Student: The target is LexA, the bacterial repressor of the SOS response to DNA damage, or possibly one domain of it.

Target sequence: MGYYDSVYSEELPHRAISLYMYLKERTDKKGQCFPAMSTIAEELNLSRRTIQRAVADLEKAGFIKTEQRFRRKGGKSSLLYTILK

Starting minibinder, 90 residues: MSKKARRFARFFFRLADFFSREGNRVIREYKKGKPPKKRRKYQKEHLKYAESQLKRFERRYLKKVKASKEEIKIYKRYKKLLKKVKKVLQ

Computed backbone of the complex, before any changes:
């Protein structure tokens, strides 16, 4: 077996690593959280566009799943993040 | 003590734990031979980011909050490790 048997072998960009660790700190016992995009951007010191790219990186690599939530009146709310690994 | 500062500290220490494990891997890899150019570029980019977040932790937490003895111990160990990784990647 090689040295690379964990998340370290995925060669994720730093934006993805940062987001993943942020989400893990915020998730409940079910591995779920729903921080607002503005909160994530401020706490990570990354732009909203960079966060969106990080979400895509993590989804493609199978580390998270996202689900769009909606307010009662139909407007978009923050994403529900689920940690898969 | 701000809840915001404490939450940032928890995020930082989780990030530091990840980069510590990656840093130790870098040191082990270079003892066995230099990895490909693409992997070396990846490692340097991660180091640069880790260093920027360490400076952010210093400004937002250490300068504003009286850190615990354990927090200071972890911080010093992590800072020392990043310096070691930087030497390896030069």
């Amino acid at each position: 077996m090689g040295y690379y048997d964990s998340v370290y072998s995925e060669e994720l960009p730093h934006r993805a690593i940062s987001l993943y660790m942020y989400l893990k700190e915020r998730t409940d016992k079910k591995g779920q959280c729903f921080p607002a995009m503005s909160t994530i951007a401020e706490e990570l010191n990354l732009s909203r566009r960079t966060i969106q790219r990080a979400v895509a990186d993590l989804e493609k690599a199978g580390f998270i799943k996202t689900e769009q939530r909606f307010r009662r009146k139909g407007g978009k709310s923050s994403l529900l993040y689920t940690i898969l690994k | 003590m701000s809840k915001k500062a404490r939450r940032f500290a928890r995020f930082f220490f989780r990030l530091a734990d990840f980069f510590s494990r990656e840093g130790n891997r870098v040191i082990r890899e270079y003892k066995k031979g230099k990895p490909p150019k693409k992997r070396r570029k990846y490692q340097k980019e991660h180091l640069k980011y880790a260093e920027s977040q360490l400076k952010r932790f210093e400004r937002r937490y250490l300068k504003k909050v009286k850190a615990s003895k354990e927090e200071i111990k972890i911080y010093k160990r992590y800072k020392k490790l990043l310096k070691k990784v930087k030497k390896v990647l030069q």

Where does the binder sit?

Tutor: Its first two helices and the loop between them cover a mostly helical site. Target I17, M21, Y22 and L44 offer hydrophobic surface, H14 and S18 are polar, and E11, E25, E42 and E43 are acidic. All structures and binding effects here are computed predictions, with none measured in a laboratory.

Student: The first candidate has Y to R at position 42 and Y to F at position 49. Binder Y42 touches target E11 and hydrogen-bonds to the L12 backbone, while Y49 rests on target H14 and hydrogen-bonds to S18.

Tutor: The predicted effect is strongly negative. No reliable pose emerges, so neither mutation can be singled out.

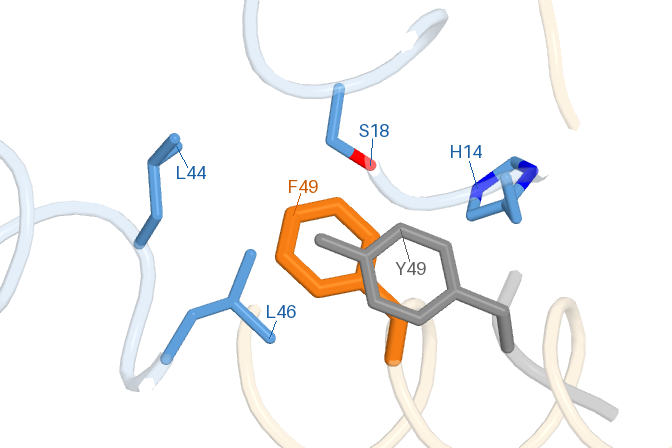
Y to F at position 49 near target H14 and S18, with the old side chain gray, the new one orange and target residues blue. The close-ups each come from a single predicted structure, whose polar contacts are dashed; the description keeps to bonds found in a majority of the models.

Student: What about R to I at position 14, R to N at 25 and R to H at 56? R14 touches target M21 and salt-bridges E25, R25 grazes Y8, and R56 bonds to the E42 and E43 backbones.

Tutor: The modelled interaction gets weaker. I14 touches target Y4 and E25, N25 has no lasting contact, and H56 only leans on N45. Losing the salt bridge and backbone bonds may explain it.

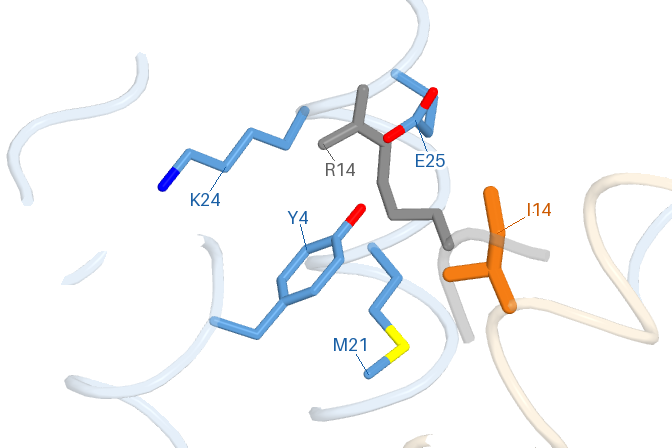
R to I at position 14, near target Y4, M21 and E25.

Student: And H to D at position 46 alone? H46 lies against target H14 and bonds to the L12 backbone.

Tutor: That has a negative predicted effect. D46 hardly reaches H14, and binder Y42 leaves target E11. Aspartate seems too short in this setting.

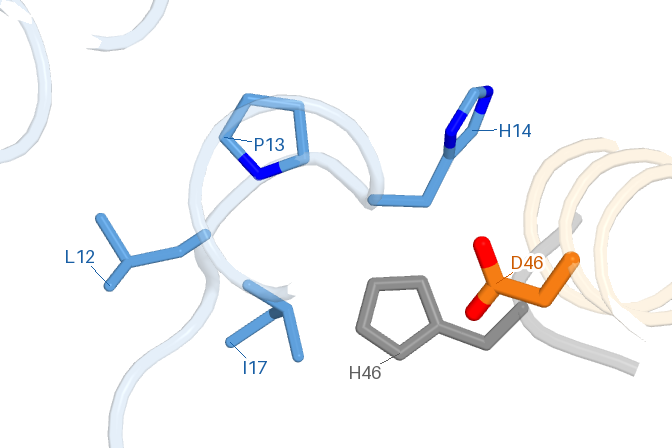
H to D at position 46, near target L12 and H14.

Student: Next come F to Y at position 11, R to A at 25 and R to D at 39. F11 sits on target M21, Y22 and L44, R25 brushes Y8, and R39 salt-bridges E11.

Tutor: The modelled interaction weakens. Y11 adds a hydrogen bond to target S18 and A25 makes no stable contact. D39 puts negative charge beside target E11, a plausible cost.

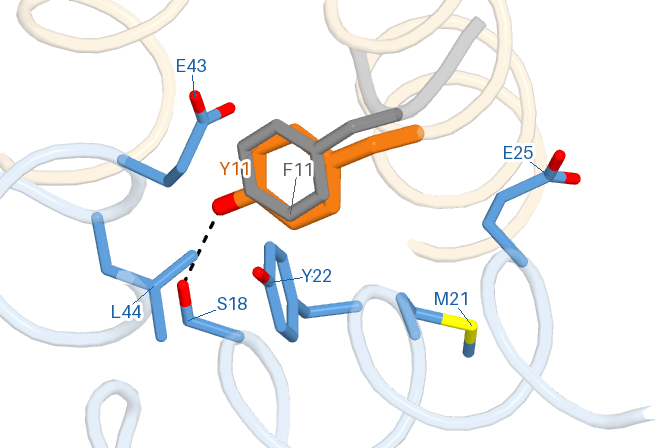
F to Y at position 11, among target S18, M21, Y22 and L44.

Student: How about E to Q at position 22, which skims target Y8, with Y to F at 49, the partner of H14 and S18?

Tutor: The predicted effect is negative. Q22 settles against target Y8. F49 keeps both neighbours but lacks the hydroxyl that bonds to S18, which probably matters.

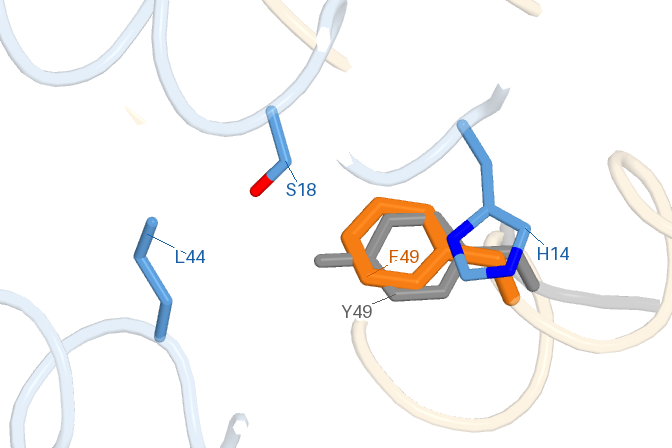
Y to F at position 49, beside target H14, S18 and L44.

Student: Consider H to D at position 46, Y to H at 49 and I to L at 72. H46 and Y49 both touch target H14 and bond to L12 and S18 respectively; I72 is off the interface.

Tutor: The modelled interaction gets stronger, making this the working design. D46 bonds to the target H14 backbone, while H49 keeps the S18 bond and adds R15 and L46. L72 stays clear, and binder L15 and F19 gain contacts. Since D46 alone is unfavorable, the smaller ring at 49 may let it settle closer.

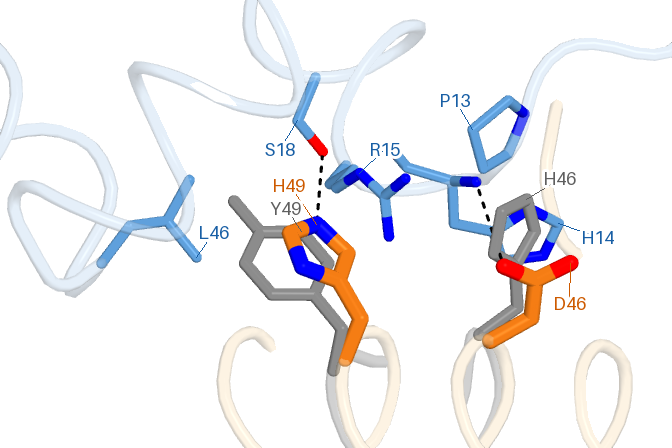
Y to H at position 49 and H to D at 46, near target H14, R15 and S18, with the old binder overlaid on the new pose.

Student: From there, what about D to M at position 46, which bonds to the target H14 backbone?

Tutor: The modelled interaction gets much weaker. M46 only grazes target I17, and binder L15 and F19 lose contacts. Methionine cannot replace the carboxylate's hydrogen bond, which seems to anchor this arrangement.

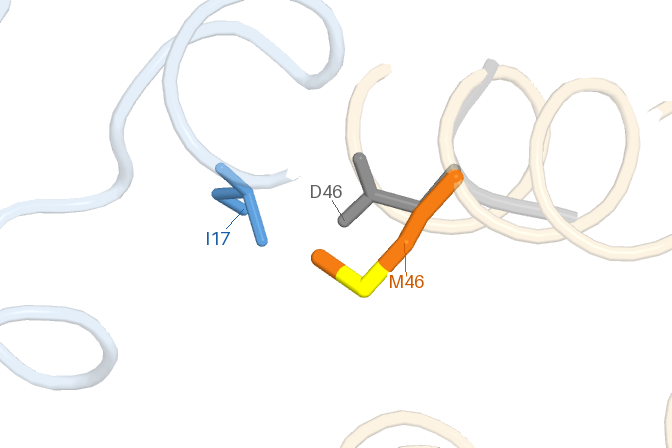
D to M at position 46, near target I17, with the old binder overlaid on the new pose.

Student: Now take F to K at position 13, with no regular target contact, and R to N at 56, which bonds to the target E42 backbone and touches E43 and N45.

Tutor: The predicted effect is positive, and both mutations join the working design. N56 bonds to the target E43 backbone and still touches N45, while binder R10 regains a salt bridge to E25. K13 makes no contact, though its charge might suit this acidic site. The credit cannot be divided.

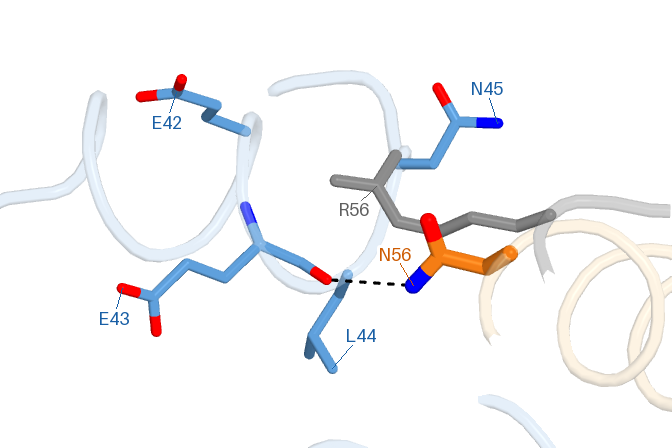
R to N at position 56, beside target E42, E43 and N45.

Student: What of L to M at position 81, in the third helix, off the interface?

Tutor: The modelled interaction strengthens, so the working design takes M81. It has no steady contact either, and the interface does not explain the gain.

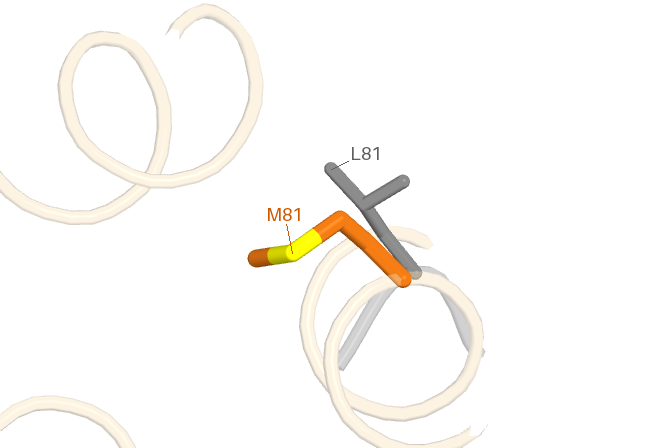
L to M at position 81, with no target residue close enough to draw.

Student: Suppose we combine D to I at position 46 and H to F at 49. D46 bonds to target H14, and H49 bonds to S18 while touching H14, R15 and L46.

Tutor: There is a large negative predicted effect. Both new residues touch target H14, but both hydrogen bonds vanish, as do the R15 and L46 contacts. Hydrophobic packing appears a poor substitute here.

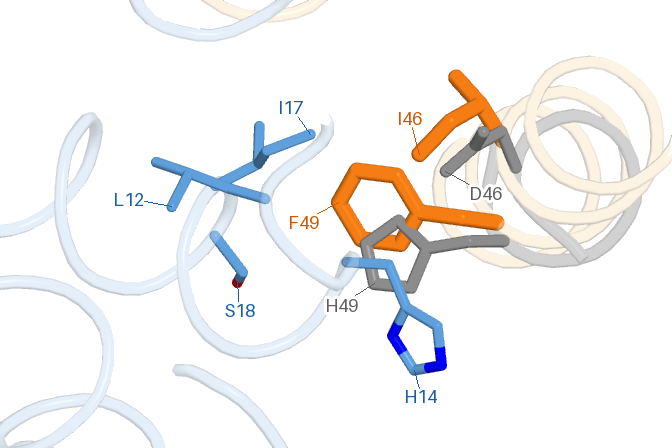
H to F at position 49 and D to I at 46, near target H14 and S18, with the old binder overlaid on the new pose.

Student: Then D to E at position 17, Q to M at 53 and N to R at 56? D17 has no stable contact; Q53 and N56 bond to the target L44 and E43 backbones.

Tutor: The modelled interaction becomes weaker. E17 skims target Y8 and R56 bonds to the E42 backbone. M53 touches L44 without a hydrogen bond, one possible cause.

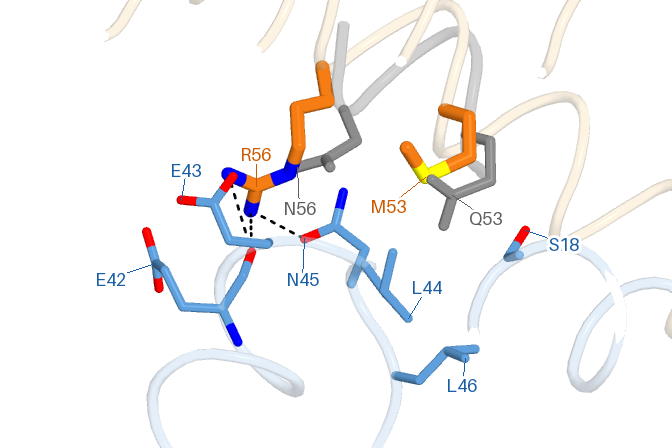
N to R at position 56 and Q to M at 53, along target E42 through L46.

Student: And Y to F at position 78, which lacks a lasting target contact?

Tutor: The predicted effect is neutral, and the working design keeps Y78. F78 also stays off the target, so the hydroxyl seems unimportant.

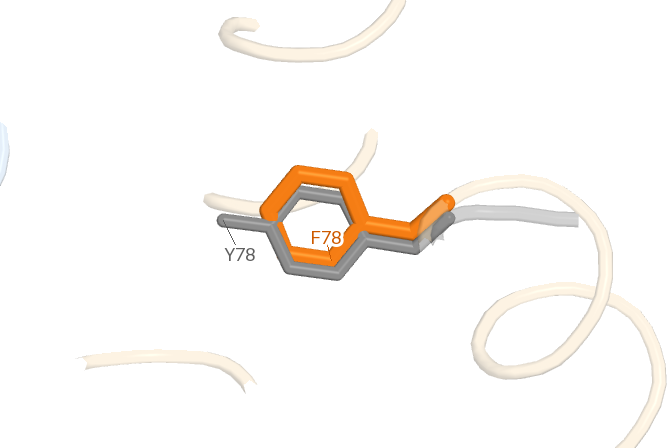
Y to F at position 78, with no target residue in drawing range.

Student: What about F to M at position 18 and E to K at 22? F18 covers target V7, Y8, I17 and M21, and E22 touches H14.

Tutor: The modelled interaction is about unchanged, so neither is kept. M18 retains only target I17 and M21, while K22 bonds to the L12 backbone. Loss and gain may cancel.

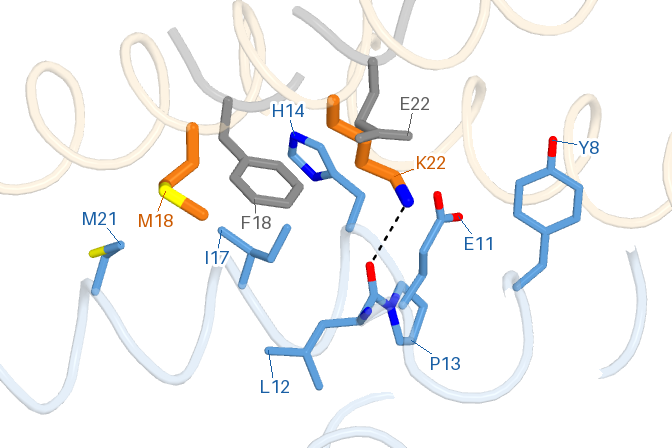
F to M at position 18 and E to K at 22, near target L12, I17 and M21.

Student: How does A to F at position 50 fare? A50 just reaches target H14.

Tutor: Its predicted effect is sharply negative. F50 presses on H14, while binder R14, L15 and F18 each lose a contact. The bulky ring probably wedges the first helix away.

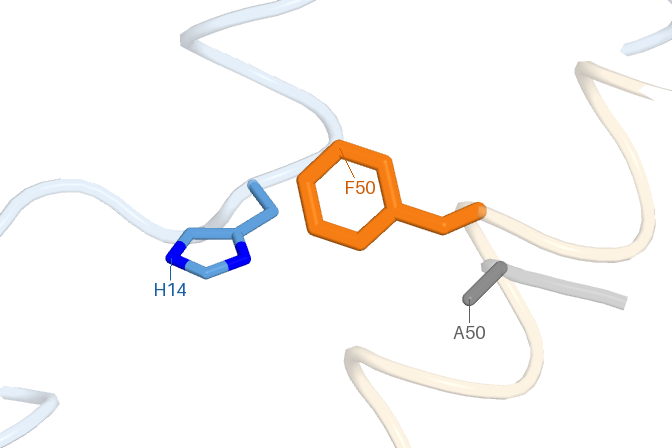
A to F at position 50, beside target H14.

Student: And R to I at position 39, now only brushing target Y8 and E11?

Tutor: The modelled interaction weakens greatly. I39 meets target Y4, the pose shifts, and binder R40 loses its bond to E11. The hydrophobic side chain may pull the loop out of place.

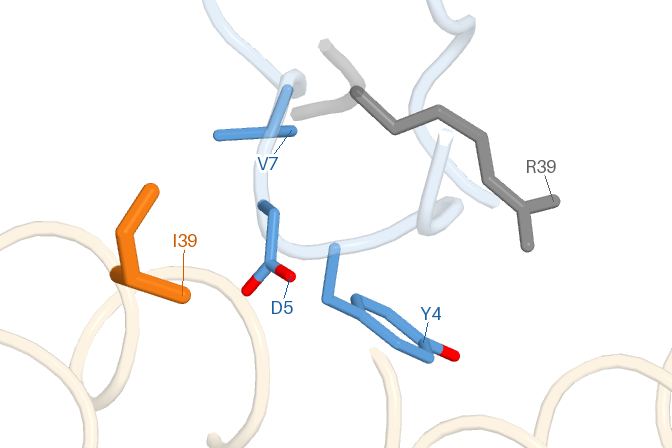
R to I at position 39, near target Y4, D5 and V7, with the old binder overlaid on the new pose.

Student: Take F to L at position 11, E to D at 22 and R to M at 40. F11 covers target S18, M21, Y22 and L44, E22 touches H14, and R40 touches P13 and bonds through its backbone to E11.

Tutor: The predicted effect is heavily negative. L11 keeps only target M21 and Y22, while D22 and M40 lose steady contact. All three losses could contribute.

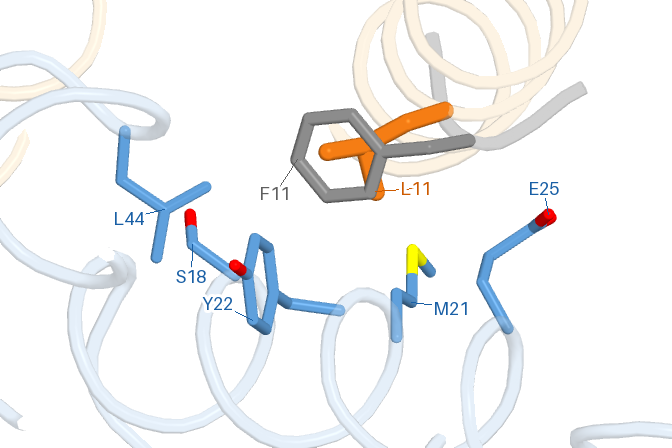
F to L at position 11, near target M21, Y22 and L44.

Student: What about R to H at position 10, which salt-bridges target E25, and F to Y at 19, which rests on H14 and I17?

Tutor: The modelled interaction is far weaker. H10 merely touches target E25, binder R14 also loses its bridge there, and Y19 leaves I17. Both charge pairing and hydrophobic fit probably suffer.

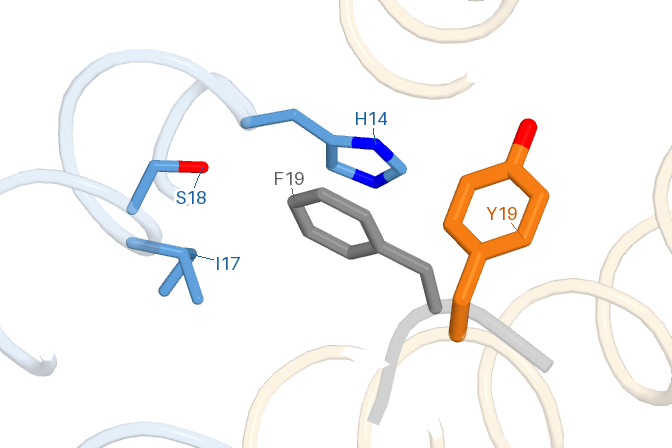
F to Y at position 19, near target H14, I17 and S18.

Student: And E to R at position 45 with A to T at 50? They lightly touch target R15 and H14, respectively.

Tutor: The predicted effect is strongly negative. T50 bonds to target H14, but R45 brings positive charge beside R15, and binder L15, F18 and F19 lose contacts. Repulsion, crowding or both may be responsible.

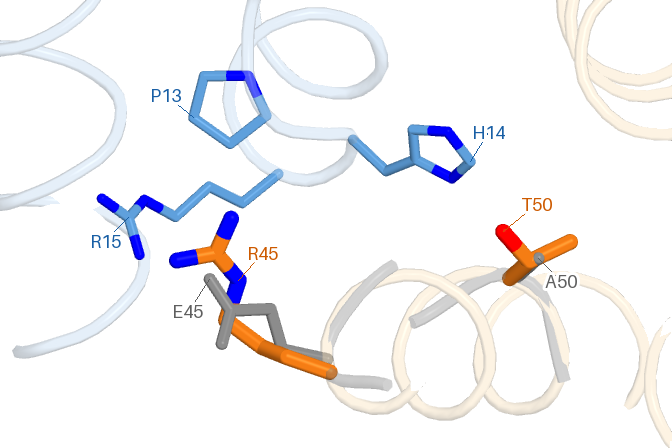
E to R at position 45 and A to T at 50, near target H14 and R15.

Student: Which design is best overall?

Tutor: The working design carrying K13, D46, H49, N56, L72 and M81. Its modelled interaction is much stronger than the starting one, with a confidently predicted interface.

Final sequence: MSKKARRFARFFKRLADFFSREGNRVIREYKKGKPPKKRRKYQKEDLKHAESQLKNFERRYLKKVKASKEELKIYKRYKKMLKKVKKVLQ

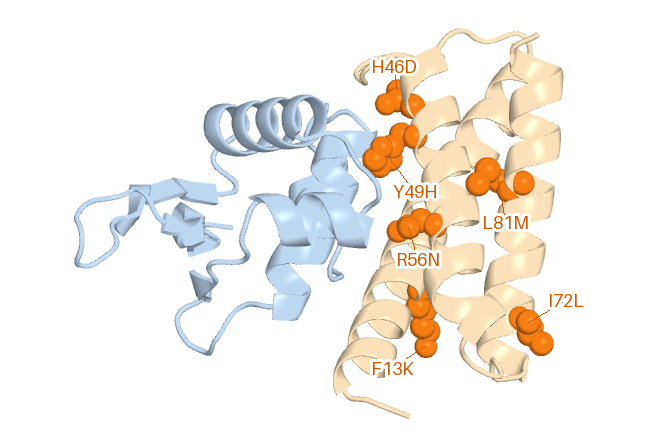
The final complex, with the target pale blue, the binder pale orange and side chains that differ from the start as orange spheres.

Student: So what does this target want from a binder?

Tutor: The predictions favor hydrophobic binder residues F11, L15, F18 and F19 over the patch around target I17 and M21, with R10 and R14 pairing with target E25. The second helix supplies hydrogen bonds: D46 and H49 together to target H14 and S18, and Q53 and N56 to the L44 and E43 backbones. In the loop, keep R39 and R40 near target E11.

The predictions disfavor bulk at position 50 and hydrophobic replacements at 39 or 46. More tentatively, since these come with other mutations, avoid phenylalanine at 49 and like charges beside target E11 or R15.